# Designing a minibinder for a GNAT family N-acetyltransferase

The target is a GNAT family N-acetyltransferase from Paenibacillaceae. The binding site lies mainly on two helices near its N-terminus, together with a neighbouring strand and loop. The binder is a helical miniprotein of 68 residues.

Target sequence: MAELHYRSAGAADVPLLAEMNQELIRDEGSRNKMSLAELAQRMAGWLGAKEWEARLLLCGEEAVGYALYQYREQGAEAYLRQYMIRREYRNRGYGLAGIRLLRERLGDVPTLSLDVLDANAAGRRFWARAGFVPDYIHMRLEQSRPADPDLGRAPNPPSDDSACFDPSVQ

Starting binder sequence: MKLSKNPDEWTEEDWERLREAAREREGEFVLPLFDAFREEMKEEGWSEFKEQKKRFLKLFVGVDIDDL

Structure prediction before any mutation:
């Protein structure tokens, strides 16, 4: 198996990152409706900002996924906003291996954190296997309608594409 | 105008025409991104991360290197 490693993303990688971001949005069930061009623009913005790191996960020369994360709390926390393995590379162990490599890269940073939609069961299972534990629950009450048993479902937050699941890990 | 199959041979005029093509295709937002792409090409050359560079040109500039 070719060696798995990260490299920093550049401007030339924005199309690929935007396509992977679009796939992530679809797979996690996000309500994010940004076009490919809008996703590319947002990704370019992150690449230009000091507190964000965008890294391609490569197997040999093949991009198999990416990680986008932000340092917080003066470096005490790395917040993983986006993480995904491309669909064609799933079920090969790259998801968990990519998280191990990311942790090695982060070194002494005490906390790696993320958000995952409650409705994203596959993502929640993946992150549990990766060693993450729940911290808090975000709850919403929509006041646009009378109380209704069906209103118990939590709506997806706008633009929340912060976590990926990799149903193909096994 | 004829564009070389080897982007390492592109002239200043070539790059300016490509920049305008990107703007016409995607609008003003693309220009800082295109300029960063050009700097990466200058530093790395065409061969480094070639497939990503091909994809960039095709998506944002409308140029398919394989068709030149």

All structures and outcomes described here are computed, and none comes from a laboratory measurement. Each step makes one mutation in the binder and compares the result with the parent sequence, meaning the best design up to that point.

In the starting model, the binder's second helix sets F29 against target Q41, L33 against target A11, V14 and A44, F37 against target A12, and E40 against target G10 and A11. Binder F49, in a loop, rests on target R7. The third helix contributes Q52, R55, F56, L59 and F60, which gather around target A12 and P15.

## The third helix near target A12 and P15

Step 1, K53L, is predicted to be severely damaging. The lysine, on the binder's third helix, only grazes target A12, yet the leucine variant cannot be placed on the target with confidence. Leucine removes a positive charge and introduces a branched hydrocarbon, but the slight original contact does not explain so large an effect.

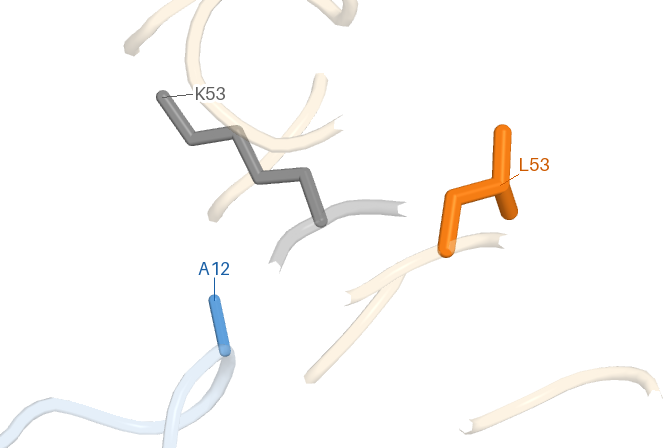
Binder mutation K53L beside target A12, with the old side chain in gray, the new one in orange and the target in blue. Each close-up shows one of several predicted models, with close polar atoms joined by dashes; a bond that most other predictions lack is treated as absent in the text.

In step 2, K53W also ranks far lower than the parent sequence. A broad aromatic ring replaces the flexible lysine at the edge of target A12, and again no reliable binding arrangement emerges. Adding hydrophobic surface beside an interface does not necessarily extend it.

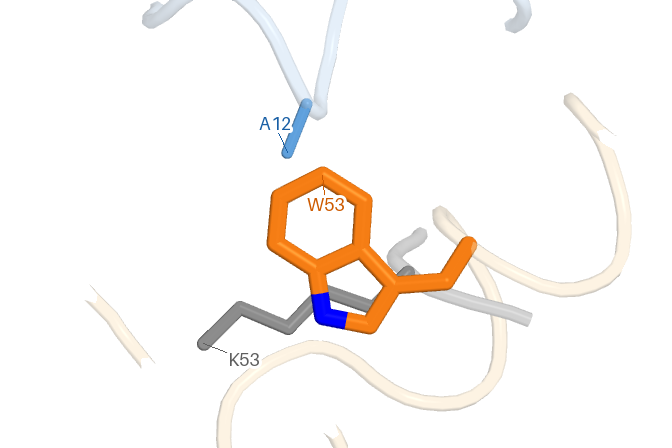
Binder mutation K53W next to target A12.

Step 3 makes L59M, which comes out far ahead in the prediction. Farther along the third helix, leucine lies against target P15 and L36, and methionine keeps the same partners. Any gain therefore probably lies in the quality of the fit: a slender, unbranched side chain may settle between these nonpolar residues more comfortably than a forked one. L59M becomes part of the parent sequence.

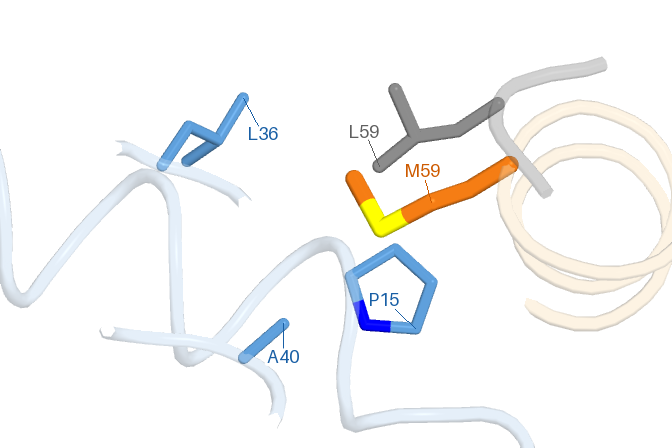
Binder mutation L59M with target P15, L36 and A40.

## Nonpolar packing and its edges around target A11 and A12

With L33I, step 4 gives a design expected to be a weaker binder. Both leucine and isoleucine reach from the second helix to target A11, V14 and A44. The two are isomers, but isoleucine branches at the beta carbon, close to the backbone. That shape is less favourable in a helix and may also sit less snugly against these small side chains.

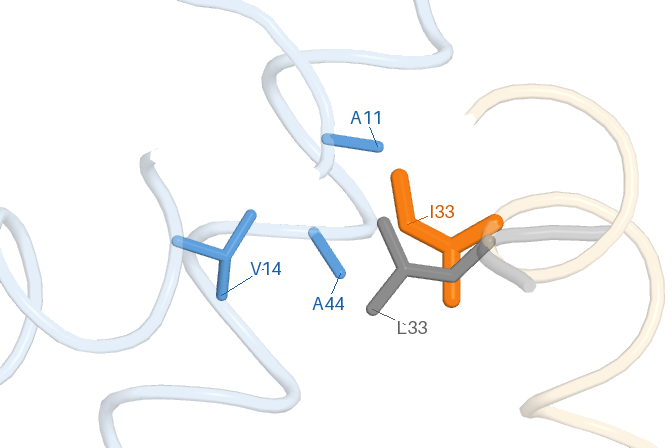
Binder mutation L33I facing target A11, V14 and A44.

Step 5, F56I, falls far behind in the prediction. The phenylalanine on the third helix covers target A11, A12 and P15, whereas the isoleucine variant has no dependable position on the target. Alanines and proline offer a low, nonpolar surface well suited to a flat ring, and a shorter, branched side chain probably cannot span it.

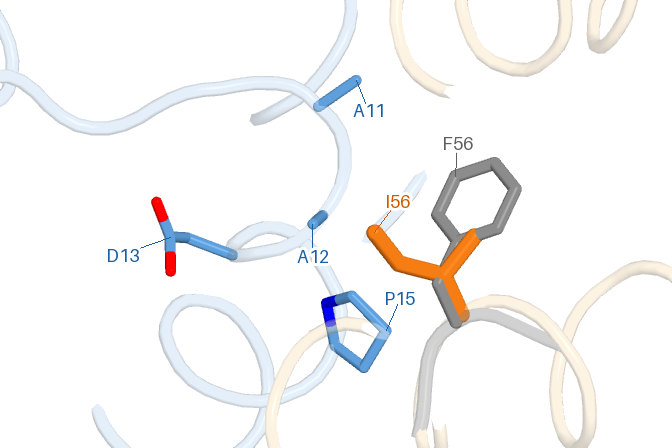
Binder mutation F56I, laid onto the earlier design's pose, with target A11, A12, D13 and P15.

K53R, in step 6, is predicted to be highly damaging. Arginine preserves the positive charge and brushes target A12 just as lysine does, so the contacts offer no explanation. Since leucine, tryptophan and arginine all fare badly, charge alone cannot be the requirement. Lysine may suit the limited space or support the binder's own fold, though neither idea is established.

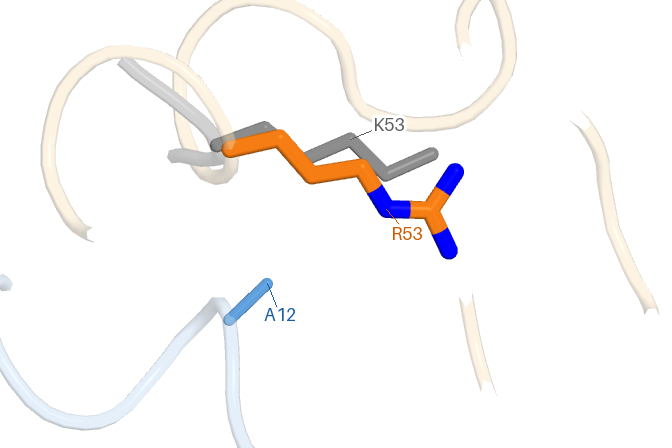
Binder mutation K53R alongside target A12.

## The second helix along target G10, A11 and A12

Step 7 introduces E40P, and the design ranks far lower. Binder E40 lies against target G10 and A11 and forms hydrogen bonds to the backbone of A11 and A12. This is where a target helix begins, and a carboxylate is a natural partner for the free amide groups at such a position. Proline cannot supply that side-chain bonding and may also distort the binder's helix. The variant yields no trustworthy model of the complex.

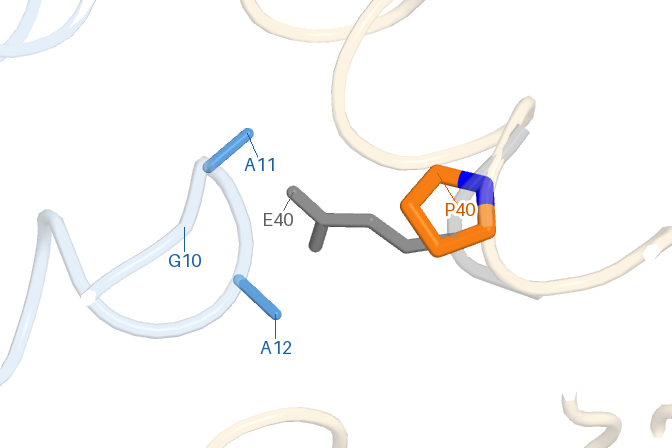
Binder mutation E40P near target G10, A11 and A12.

In step 8, E40D is expected to make a much weaker binder. Aspartate retains the carboxylate but is shorter by one methylene group, and the binder's placement becomes uncertain. The likely lesson is that the hydrogen bonds to target A11 and A12 depend on reach and geometry as well as on the chemical group.

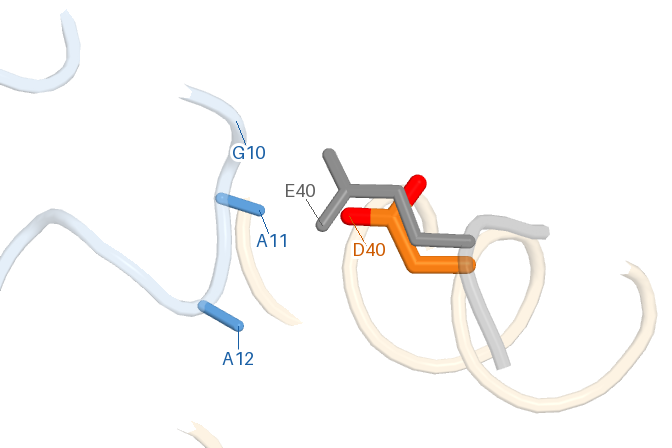
Binder mutation E40D with target G10, A11 and A12.

L33V comes out behind in the prediction at step 9. Valine still touches target A11 and A44 but loses the contact that leucine makes with V14. Shortening alone cannot account for the pattern at this position, because isoleucine keeps that contact and also ranks lower. The beta branching they share is a plausible common cost.

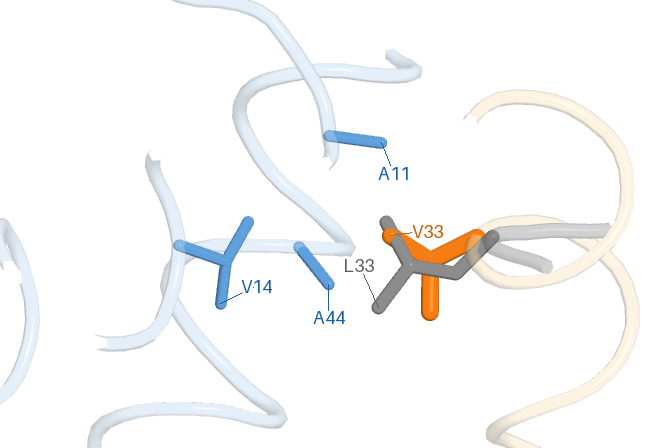
Binder mutation L33V opposite target A11, V14 and A44.

Step 10, F37M, ranks lower than the parent sequence. The phenylalanine, one helical turn beyond binder L33, rests on target A12, and methionine does too. A flexible chain may cover the alanine's methyl group less effectively than a rigid ring. The benefit of methionine at binder position 59 evidently does not extend to every nonpolar position.

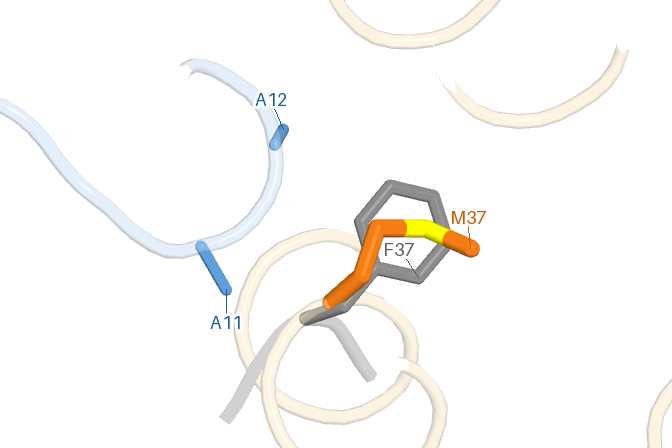
Binder mutation F37M beside target A11 and A12.

The prediction for E40S, step 11, is strongly unfavourable, and no convincing bound arrangement is found. Serine can form hydrogen bonds, but it is neutral and much shorter than glutamate. Its hydroxyl probably cannot reach the backbone of target A11 and A12, and it offers little surface to lay against G10.

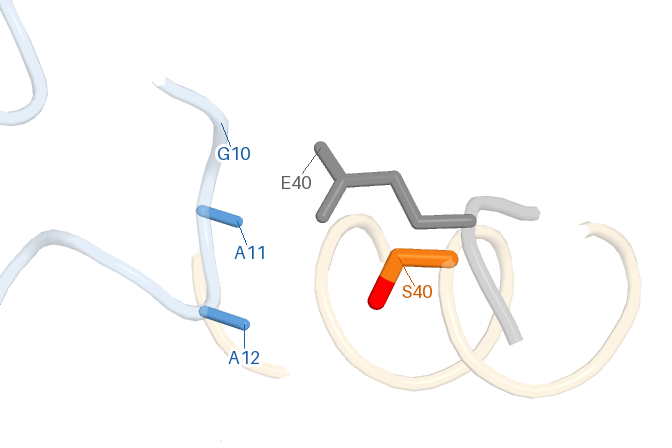
Binder mutation E40S facing target G10, A11 and A12.

Step 12 makes F37W, which is predicted to be damaging. Tryptophan keeps both the aromatic character and the contact with target A12, but its larger ring system finds no additional partner. The extra bulk may be awkward to accommodate, although the contacts themselves do not reveal the cause.

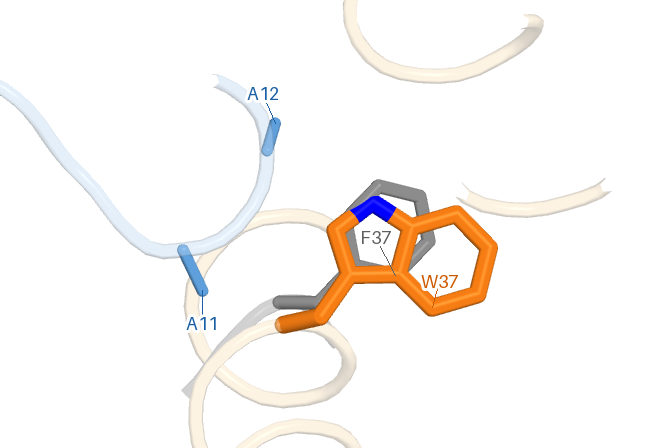
Binder mutation F37W with target A11 and A12.

F37L, in step 13, ranks far lower. Leucine still meets target A12, but the interface changes elsewhere: binder F56 loses its contact with A12, and binder M59 gains one with target E19. This suggests that F37 helps position the third helix as well as touching the target. With smaller, larger and more flexible replacements all behind, the particular size and shape of phenylalanine appear to matter.

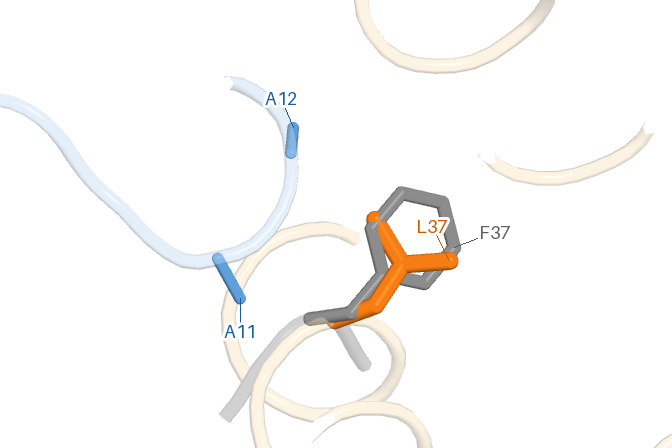
Binder mutation F37L near target A11 and A12.

Step 14, E40L, is expected to give a far weaker binder, and its position on the target is unresolved. Leucine is comfortable in a helix and could in principle pack against target G10 and A11, but its side chain cannot accept hydrogen bonds. Taken with proline, aspartate and serine, it points to a need for both the length and the carboxylate of glutamate.

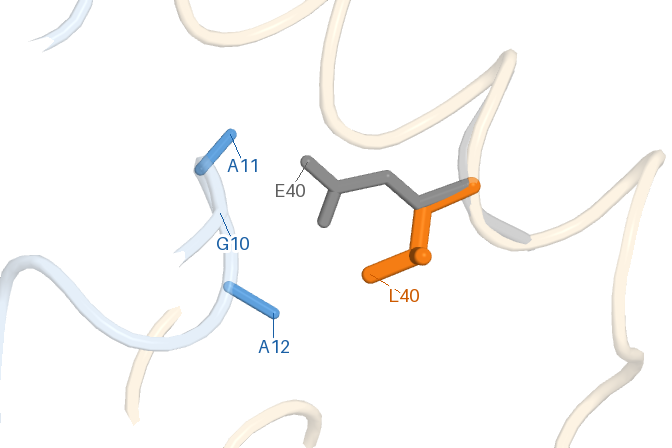
Binder mutation E40L, laid onto the earlier design's pose, with target G10, A11 and A12.

## The rim near target A37 and D13

In step 15, E26M is predicted to be advantageous. The glutamate, on the binder's first helix, makes no consistent contact with the target, while methionine lightly touches target A37. A nonpolar side chain may suit that alanine better than a charged one, but so faint a contact is an incomplete explanation. E26M joins L59M in the parent sequence.

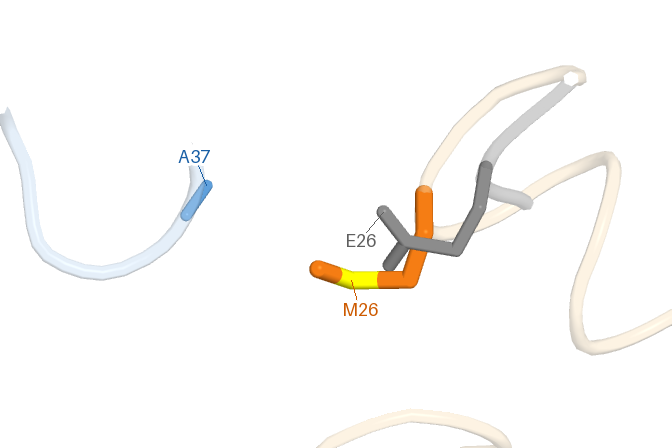
Binder mutation E26M beside target A37.

Step 16 makes Q52N, which ranks higher. On the third helix, glutamine packs against target A12; the shorter asparagine instead forms a hydrogen bond to target D13. Meanwhile, binder R55 loses its salt bridge with target E19. The shorter amide may be better placed for polar bonding, enough to outweigh the loss of an ion pair. Q52N is carried forward with the two earlier changes.

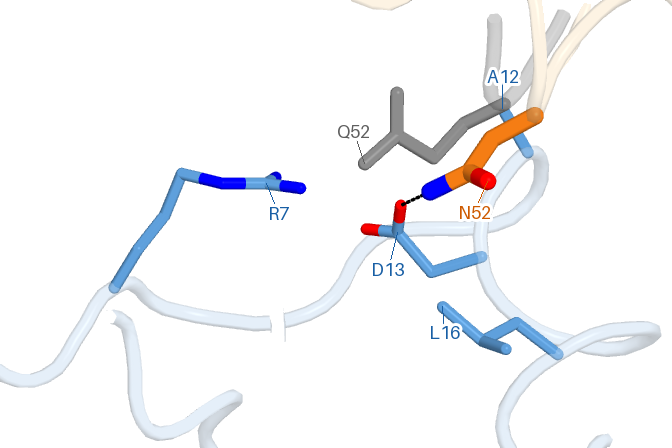
Binder mutation Q52N with target R7, A12, D13 and L16.

## The nonpolar surface around target V14 and P15

L33Y, at step 17, comes out far behind in the prediction. Leucine fits against target A11, V14 and A44, but with tyrosine the complex can no longer be modelled confidently. A long, rigid ring tipped with a hydroxyl is probably too large and too polar for this spot. Isoleucine and valine, closer to leucine in chemistry, cost less in their own comparisons.

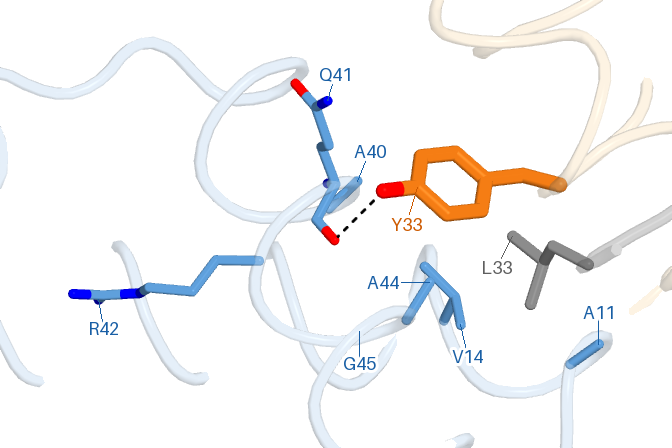
Binder mutation L33Y among target A11, V14, A40, Q41, R42, A44 and G45.

Step 18, M59W, is expected to be a much weaker binder than the parent sequence. Tryptophan keeps methionine's contacts with target P15 and L36 and extends to A18, E19 and A40. Touching more of the target is not the same as fitting it, and the rigid ring may crowd its neighbours. Methionine's lead over both leucine and tryptophan suggests that this position rewards a narrow, adaptable side chain.

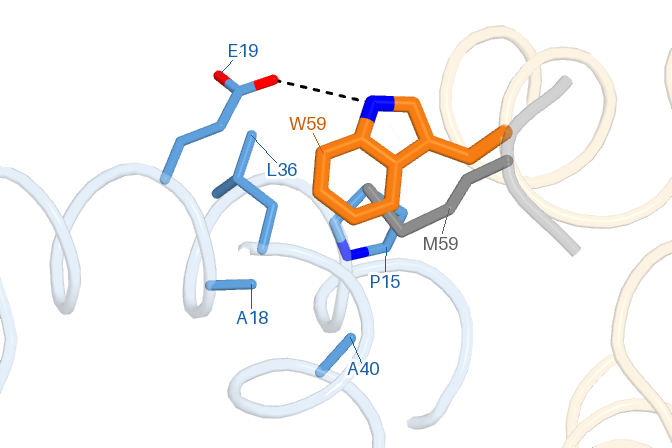
Binder mutation M59W with target P15, A18, E19, L36 and A40.

In step 19, F56W is predicted to be severely damaging. Phenylalanine lies across target A11, A12 and P15, while the tryptophan variant finds no reliable binding position. Aromatic character alone is therefore insufficient. Together with the isoleucine result, this implies a space closely matched to a single flat ring.

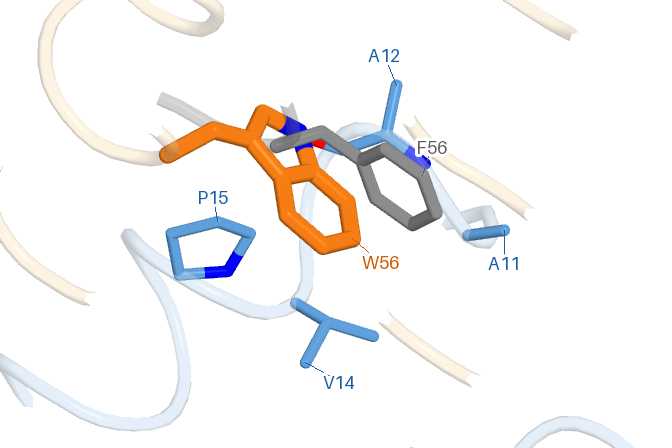
Binder mutation F56W against target A11, A12, V14 and P15.

## What the target asks of a binder

The best design is E26M/Q52N/L59M. It is predicted to be a much stronger binder than the starting sequence, and its interface is modelled with confidence.

Final binder sequence: MKLSKNPDEWTEEDWERLREAARERMGEFVLPLFDAFREEMKEEGWSEFKENKKRFLKMFVGVDIDDL

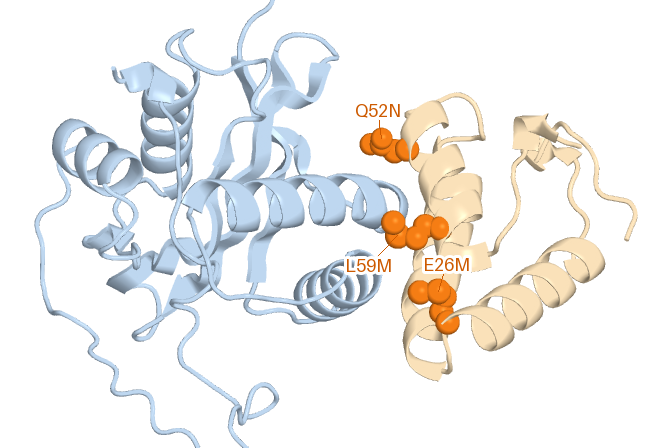
The final complex, with the target in pale blue, the binder in pale orange and the side chains that differ from the start as orange spheres.

The predictions favor close shape matching over the target's low, nonpolar surface. On the binder, that means leucine at position 33 against target A11, V14 and A44, phenylalanine at 37 and 56 around target A12, and flexible methionine at 59 against target P15 and L36. Binder F29, F49, R55 and F60 also contact the target in the final model, but their preferences remain untested.

Among the binder's polar positions, the predictions favor glutamate at 40 to reach the backbone of target A11 and A12, and asparagine at 52 to bond with target D13. They also favor keeping lysine at 53, for reasons the contacts leave unclear, and prefer methionine to glutamate at 26, near target A37.

The changes they discourage are larger rings at binder positions 33, 37, 56 and 59, beta branching at 33 and 56, loss of the ring at 37, and shorter or nonpolar replacements at 40. Even conservative substitutions can be costly in these models, so each side chain should be chosen for its reach and shape as carefully as for its chemical class.